# Designing an antibody Fv against a DUF3883 domain-containing protein

The target is a DUF3883 domain-containing protein from the Telluria group, possibly a single domain of it: MMDSPEKFATSLISLALVRKGYTTSKEIRYGNGLRADLFAVGKIGDVEENFVVEVRAIPDHRSTPPKPDALRARYKAAFGVTVYLAFFVDKEDLLIVDDQLQKRMRFSDEQIRLEPISLQAAPRLDLTTS

The starting Fv, with each chain numbered sequentially, is: VH: DVQLQESGPSLVKPSQTLSLTCSVTGDSITRNLSSWIRKFPGNRLEYMGYVLDKEYMSYNPSLKSRISITRDTSKNQYYLDLNSVTTEDTATYYCANIPRNYWGQGTLVTVSA VL: DIVLTQSPATLSVTPGNSVSLSCRASQSISIGLHWYQQKSHESPRLLIKFKTVRESGIPSRFSGSGSGTDFTLSINSVETEDFGMYFCQQSYNEPYTFGGGTKLEIK

Structure prediction before any mutation:
Amino acid sequence: MMDSPEKFATSLISLALVRKGYTTSKEIRYGNGLRADLFAVGKIGDVEENFVVEVRAIPDHRSTPPKPDALRARYKAAFGVTVYLAFFVDKEDLLIVDDQLQKRMRFSDEQIRLEPISLQAAPRLDLTTS
Amino acid sequence: DVQLQESGPSLVKPSQTLSLTCSVTGDSITRNLSSWIRKFPGNRLEYMGYVLDKEYMSYNPSLKSRISITRDTSKNQYYLDLNSVTTEDTATYYCANIPRNYWGQGTLVTVSA
Amino acid sequence: DIVLTQSPATLSVTPGNSVSLSCRASQSISIGLHWYQQKSHESPRLLIKFKTVRESGIPSRFSGSGSGTDFTLSINSVETEDFGMYFCQQSYNEPYTFGGGTKLEIK
Repeated sequence: MMDSPEKFATSLISLALVRKGYTTSKEIRYGNGLRADLFAVGKIGDVEENFVVEVRAIPDHRSTPPKPDALRARYKAAFGVTVYLAFFVDKEDLLIVDDQLQKRMRFSDEQIRLEPISLQAAPRLDLTTS
Repeated sequence: DVQLQESGPSLVKPSQTLSLTCSVTGDSITRNLSSWIRKFPGNRLEYMGYVLDKEYMSYNPSLKSRISITRDTSKNQYYLDLNSVTTEDTATYYCANIPRNYWGQGTLVTVSA
Repeated sequence: DIVLTQSPATLSVTPGNSVSLSCRASQSISIGLHWYQQKSHESPRLLIKFKTVRESGIPSRFSGSGSGTDFTLSINSVETEDFGMYFCQQSYNEPYTFGGGTKLEIK
């Protein structure tokens, strides 16, 4: 078991991506304190792709997840590649991921539910203060 | 398609401030790193610095307090100011977004008396 | 600063042959190594990002490999348009730095 909820969720996502055929690298750095949790390289069909996954833990409350559009934009600007988000709701054993990330995963865990970000309905996430 | 274009003087006297403009079309500078790179005679490249936002900016320590990179989001432009230039600052200056592989065409700036 | 040492400084090759260009980092930089080509009077152009990932539109004859300190750009069956300067660049830690370059020229 990892030291933190974020590291735990990162490992689950990495494994799910590897099961789908991606190669992953953890904790990629950009040298200014901004780090991405995962970088993935692989294919869907014949199309090669690469992307960053940024993982955030939400302690125990689904009603206030971070605002995803702003967070994606910041990481896209910093890394210059497609960015997918994953939110781990630690208290609920729930992993909420970008719809496109979910399509790229072969997720298998008996304790952790996986849901797409689109099922979170109203955009209650606020990343503007981060 | 994203395009970057440098503009500014091609000749600057020693001790003056070198000021360049990068004009960006095709995407907002608020969604990109705003960076400057220069190439010295002899093919040596130097990453001068970047600005993403007020929290994330960095200047190459070799330029110390001489460098400033600023932005005007309403014009979608960003700028280089390099103070107290010497002949050693003679180089081709590029504005660029390195991670996304967008480069201007480069502008040669000669520092000469 | 992280120093990137490129070798050889100049590499002469007959079109059709394959070459390897070396970049060595003064410390581990993980996958934070990128390769650029620069032809005369042109801006640099990204070939390989994050050690192994070919940029869109780059021919498959270009490939990157390596460890965290020793990196290689391979060009299989060099074509005449491939001649020019090649630079490695690290984005692992600031200040970001470039290698000194390898000139690929016709033999």

All structures here are modelled, and every verdict on binding is a prediction drawn from those models rather than a measurement.

## Round 1: light Tyr92Ser

What happens when light Tyr92, in CDR-L3, becomes serine? The replacement is predicted to be severely damaging. The tyrosine rests against target Arg29, on a strand, whereas the serine variant cannot be placed on the target reliably. Serine probably offers too little surface to support the long arginine side chain. The starting design remains the running best.

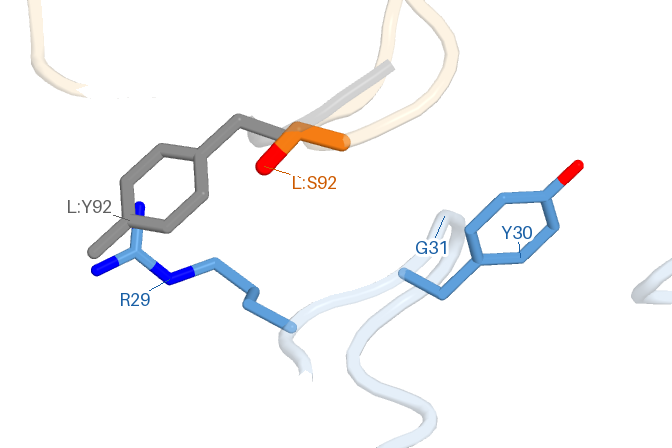
Light Tyr92Ser beside target Arg29, Tyr30 and Gly31, with the old side chain in gray, the new one in orange and the target's residues in blue. The close-ups each come from a single predicted structure, whose polar contacts are dashed; a bond that most other predictions lack is treated as absent in the text.

## Round 2: heavy Pro99Thr and light Tyr96Leu

How does the Fv fare with heavy Pro99Thr in CDR-H3 and light Tyr96Leu in CDR-L3? Predicted binding is stronger, and both replacements enter the running best.

Heavy Pro99 lies against target Tyr30 and Phe79; threonine keeps Tyr30 and exchanges Phe79 for its helix neighbour Ala78. Light Leu96 touches Tyr30, as the tyrosine did. Nearby, heavy Tyr47 gains a hydrogen bond to Tyr30, heavy Tyr50 settles against the same residue, and light Phe50 reaches Phe79. The smaller leucine may let Tyr30 sit more comfortably between the chains, but neither replacement can be credited alone.

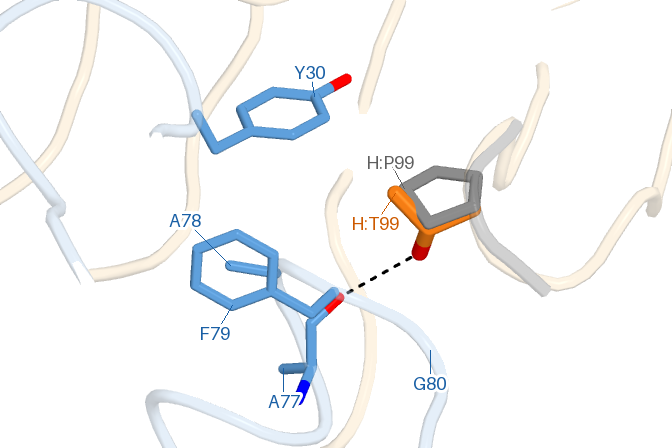
Heavy Pro99Thr with target Tyr30 and the stretch from Ala77 to Gly80.

## Round 3: heavy Tyr50Thr

Does it matter if heavy Tyr50, in CDR-H2, shrinks to threonine? The replacement is predicted to be tolerated, with little change in binding. Threonine loses the ring's contact with target Tyr30 and finds no lasting substitute. Also gone are the hydrogen bond from heavy Tyr47 to Tyr30, the salt bridge from heavy Glu55 to target Arg74, and the contact of light Phe50 with target Phe79. The contacts do not explain why these losses cost so little. The running best keeps Tyr50.

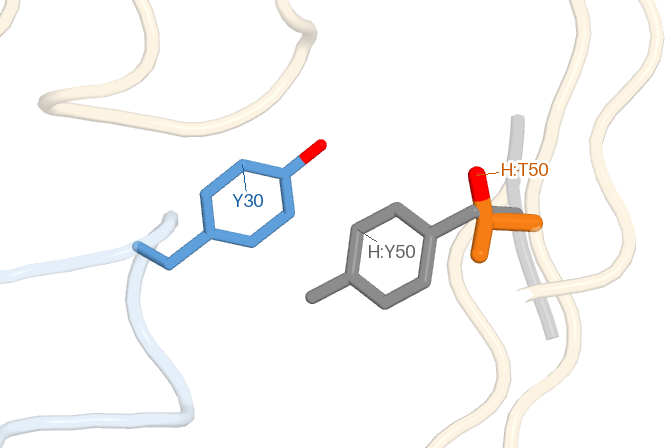
Heavy Tyr50Thr next to target Tyr30.

## Round 4: heavy Thr99Pro and light Ser30Asn

What follows from restoring proline at heavy 99 while light Ser30, in CDR-L1, becomes asparagine? Predicted binding stays about the same, so neither replacement is kept.

Proline touches target Tyr30 and Ala78 just as threonine does. Light Asn30 forms a hydrogen bond to the backbone of target Lys26, where serine had no persistent contact. Meanwhile, the hydrogen bonds from heavy Tyr47 to target Tyr30 and from light Asn93 to target Asn32 disappear. Gains and losses may cancel, and threonine does not appear indispensable in this setting.

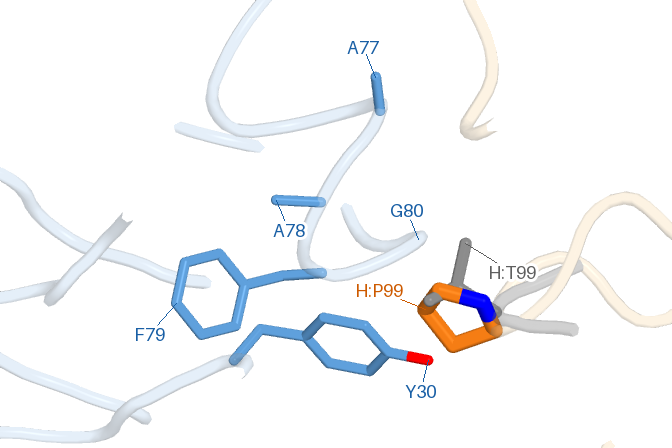
Heavy Thr99Pro near target Tyr30, Ala78 and Phe79.

## Round 5: light Ser91Glu

What does glutamate do in place of light Ser91, in CDR-L3? Predicted binding is much weaker. Serine sits against target Tyr30, and its backbone hydrogen-bonds to the backbone of target Gly31. With glutamate, no dependable arrangement of the complex emerges. Where main chains approach this closely, there is probably little room for a long side chain and little water to stabilize its charge. Ser91 stays in the running best.

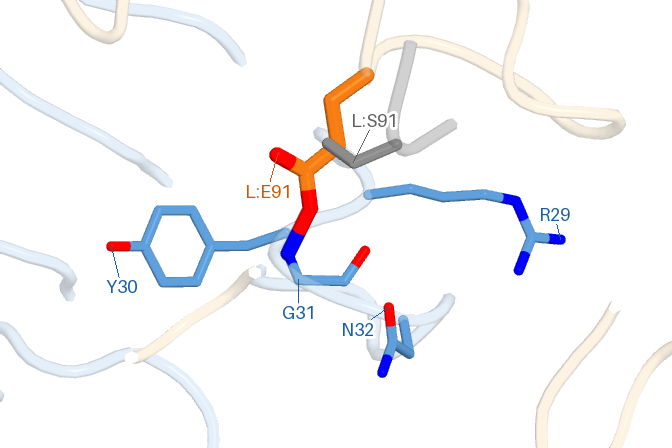
Light Ser91Glu beside target Arg29, Tyr30, Gly31 and Asn32.

## Round 6: light Glu94Asp

What is the effect of shortening light Glu94, in CDR-L3, to aspartate? This replacement is predicted to be advantageous and joins the running best.

Glutamate lies against the target loop at Gly31 and Asn32 and hydrogen-bonds to Asn32. Aspartate keeps that packing, but now bonds to the backbone of Asn32, while its own backbone also bonds to that residue. The neighbouring light Asn93 gives up its hydrogen bond to Asn32. Since the charge is unchanged, the likely benefit is geometric: a shorter, less flexible side chain holds the carboxylate close to the loop.

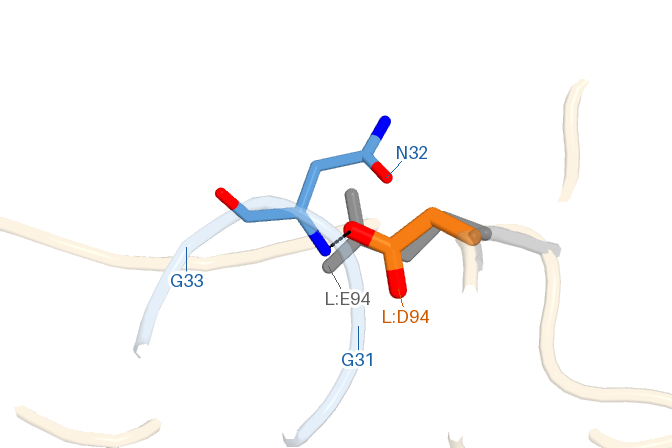
Light Glu94Asp against target Gly31, Asn32 and Gly33.

## Round 7: heavy Tyr56Arg

How does the interface respond when heavy Tyr56, in CDR-H2, becomes arginine? The replacement is predicted to be tolerated, neither helping nor hurting appreciably. Tyrosine contacts target Gly33 and Arg74. Arginine keeps both, reaches Leu34 and hydrogen-bonds to the backbone of Gly33, but it also brings a positive charge close to Arg74. Repulsion plausibly offsets the added contacts. The running best retains tyrosine.

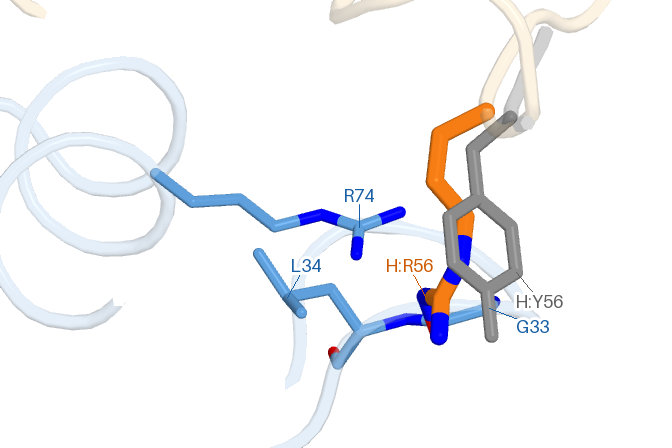
Heavy Tyr56Arg among target Gly33, Leu34 and Arg74.

## Round 8: heavy Leu52Asp and light Ser91Glu

What if heavy Leu52, in CDR-H2, becomes aspartate while light Ser91 becomes glutamate? The pair is predicted to be highly damaging and is not carried forward.

In the running best, heavy Leu52 leans on Arg74 and Ala77 of the target helix, and light Ser91 meets target Tyr30 and Gly31. The variant has no trustworthy bound structure. Glu91 alone had a similar effect in round 5, so this result says little about Asp52, which trades a nonpolar surface for a charge.

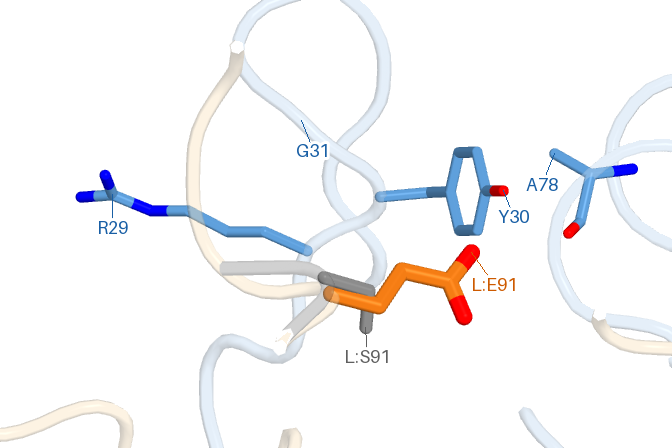
Light Ser91Glu, with the variant laid onto the earlier design's pose, near target Arg29, Tyr30, Gly31 and Ala78.

## Round 9: heavy Leu52Gly and heavy Ile98Gly

What comes of placing glycine at both heavy Leu52 and heavy Ile98, the latter in CDR-H3? Predicted binding becomes far weaker, and the running best is unchanged.

Gly52 loses leucine's contacts with target Arg74 and Ala77. Ile98 only grazes target Tyr30, and Gly98 is similarly marginal near Tyr30 and Ala77. The neighbouring residues shift too: heavy Thr99 loses its contact with Tyr30 and its hydrogen bond to the backbone of target Ala78, and touches target Gly80 in place of heavy Arg100. A new hydrogen bond from light Lys49 to the Gly80 backbone does not make up the difference. Lost packing and looser loops could both contribute, and the two glycines cannot be judged separately.

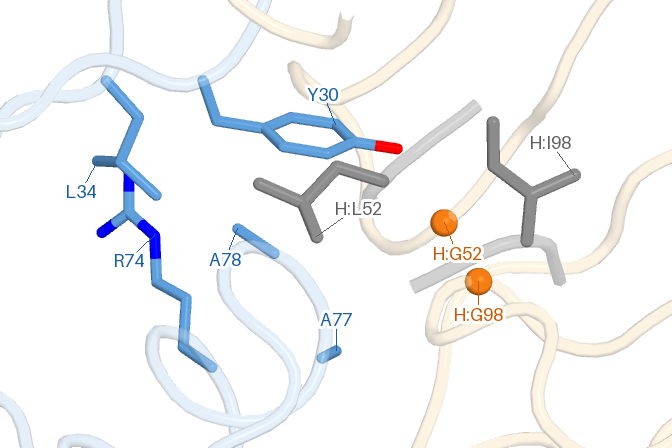
Heavy Leu52Gly and Ile98Gly with target Tyr30, Leu34, Arg74, Ala77 and Ala78.

## Round 10: light Tyr92Ile and light Asn93Asp

How do the adjacent CDR-L3 replacements Tyr92Ile and Asn93Asp perform? Together they are predicted to be advantageous, and the running best takes both.

Isoleucine preserves tyrosine's packing against target Arg29, and its backbone now hydrogen-bonds to Arg29 and to the backbone of Gly31. At light 93, asparagine's hydrogen bond to Arg29 becomes a salt bridge from aspartate. Elsewhere, heavy Leu33 gains contact with target Ala78, while heavy Tyr47 and Tyr50 let go of target Tyr30.

The pair seems to suit both parts of the arginine, offering a nonpolar surface for its stem and a negative charge for its tip, though each replacement's share is unknown. Read alongside round 1, this suggests that light 92 needs bulk but not necessarily a ring.

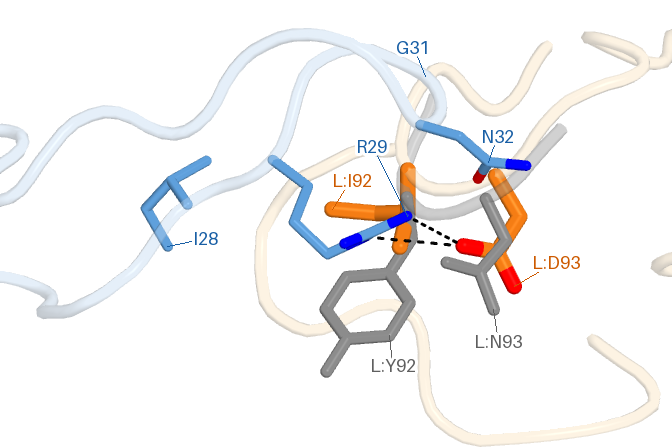
Light Tyr92Ile and Asn93Asp around target Ile28, Arg29, Gly31 and Asn32.

## Round 11: light Phe50Gln and light Leu96Thr

What happens when light Phe50, in CDR-L2, becomes glutamine and light Leu96 becomes threonine? Predicted binding is sharply weaker, so both replacements are dropped.

Light Phe50 contacts target Phe39 and Phe79, bridging a strand and the helix, while light Leu96 lies against target Tyr30. The variant yields no convincing placement on the target. Both new side chains are more polar and probably make poorer partners for these aromatic rings, although either replacement could account for most of the loss.

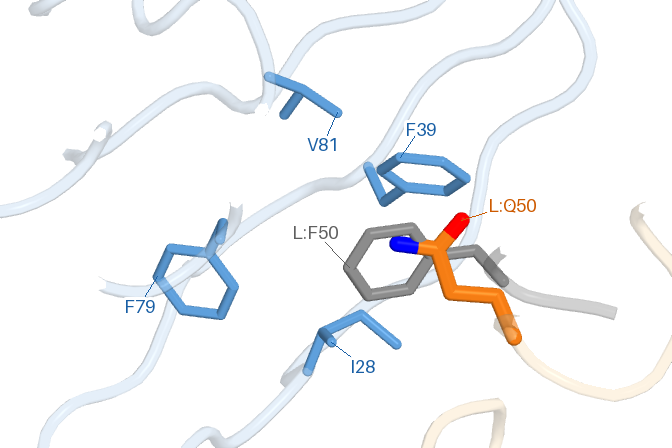
Light Phe50Gln facing target Ile28, Phe39, Phe79 and Val81.

## Round 12: heavy Thr99Pro and light Ser91Thr

How does heavy Thr99Pro fare when paired with light Ser91Thr? The combination is predicted to be damaging, and the running best stands.

Proline touches target Tyr30, Ala78 and Phe79, but lacks threonine's hydrogen bond to the Ala78 backbone. Light Thr91 keeps serine's contacts with target Tyr30 and Gly31 and adds a hydrogen bond to the Arg29 backbone. Further off, heavy Tyr47 and Tyr56 gain hydrogen bonds to target Tyr30, while heavy Leu33 leaves target Ala78 and heavy Tyr56 leaves target Asn32.

These mixed changes do not clearly explain the decline. Proline was tolerated in round 4, which casts some suspicion on the extra methyl group of Thr91, but the surrounding design was different then.

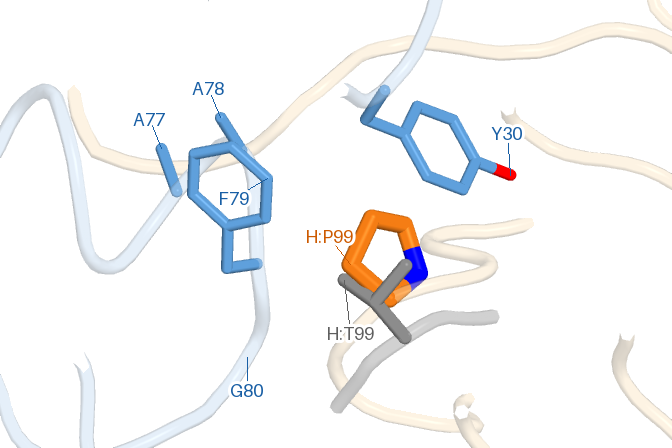
Heavy Thr99Pro alongside target Tyr30, Ala77, Ala78, Phe79 and Gly80.

## Round 13: light Ile31Gly and light Phe50Ser

What is the result of light Ile31Gly, in CDR-L1, together with light Phe50Ser? These replacements are predicted to be very damaging, and neither is adopted.

Light Ile31 covers target Ser25, Ile28 and Phe39, next to where light Phe50 meets Phe39 and Phe79. With both side chains cut back, the modelled complex becomes too uncertain to read contacts from. The likely cause is lost cover over a largely hydrophobic patch. This agrees with round 11, though neither round changes Phe50 alone.

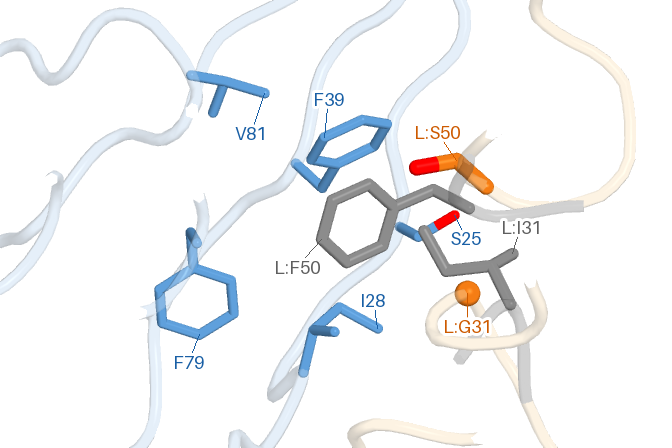
Light Phe50Ser and Ile31Gly, with the variant laid onto the earlier design's pose, near target Ser25, Ile28, Phe39, Phe79 and Val81.

## Round 14: light Ser91Tyr and light Asp93Leu

What do light Ser91Tyr and Asp93Leu do to the interface? Predicted binding is much weaker, leaving the running best as it is.

Tyr91 maintains the contact with target Tyr30 and the backbone bond to target Gly31. Leu93 loses the salt bridge to target Arg29 and only brushes Arg29, Gly31 and Asn32, while light Ile92 loses its backbone bond to Gly31. Heavy Tyr47 and Tyr50 return to Tyr30, and light Phe50 reaches target Val81, without rescuing the variant. Both the missing charge and crowding at light 91 are plausible causes.

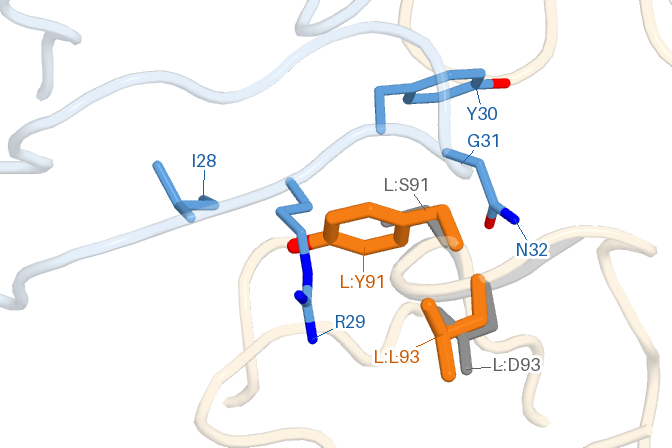
Light Ser91Tyr and Asp93Leu along the target segment from Ile28 to Asn32.

## The overall best design

The design from round 10 is the best overall, with a confidently modelled interface and far stronger predicted binding than the start. It carries heavy Pro99Thr and light Tyr92Ile, Asn93Asp, Glu94Asp and Tyr96Leu.

Its sequence is: VH: DVQLQESGPSLVKPSQTLSLTCSVTGDSITRNLSSWIRKFPGNRLEYMGYVLDKEYMSYNPSLKSRISITRDTSKNQYYLDLNSVTTEDTATYYCANITRNYWGQGTLVTVSA VL: DIVLTQSPATLSVTPGNSVSLSCRASQSISIGLHWYQQKSHESPRLLIKFKTVRESGIPSRFSGSGSGTDFTLSINSVETEDFGMYFCQQSIDDPLTFGGGTKLEIK

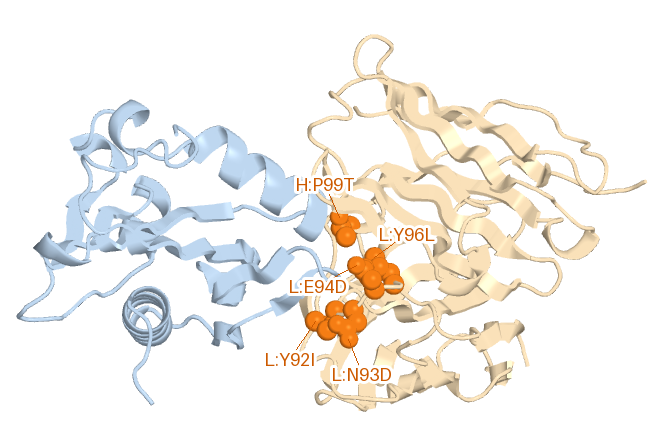
The whole final complex, with the target in pale blue, the binder in pale orange and the side chains that differ from the start as orange spheres.

## What this target wants from a binder

The predictions favor a close fit between CDR-L3 and the target segment from Arg29 to Asn32. That means a small serine at light 91, a sizeable hydrophobic residue at light 92, aspartate at light 93 to pair with Arg29, and aspartate rather than glutamate at light 94 to meet the Asn32 backbone. Light Leu96 and heavy Thr99 flank target Tyr30, with the threonine also bonding to the backbone of target Ala78.

They also favor hydrophobic cover, from light Ile31 and Phe50 over target Ile28, Phe39 and Phe79, and from heavy Leu52 beside target Leu34 and Arg74, although these positions were only changed in pairs. Heavy Asp53 forms a salt bridge to Arg74 but was never varied. Heavy 50 and 56 look more forgiving.

The clearest things to avoid are glutamate at light 91 and serine at light 92, each predicted to be severely damaging on its own. Paired replacements also argue against enlarging light 91, removing the charge at light 93, placing glycines at heavy 52 and 98, and making the hydrophobic contacts small or polar.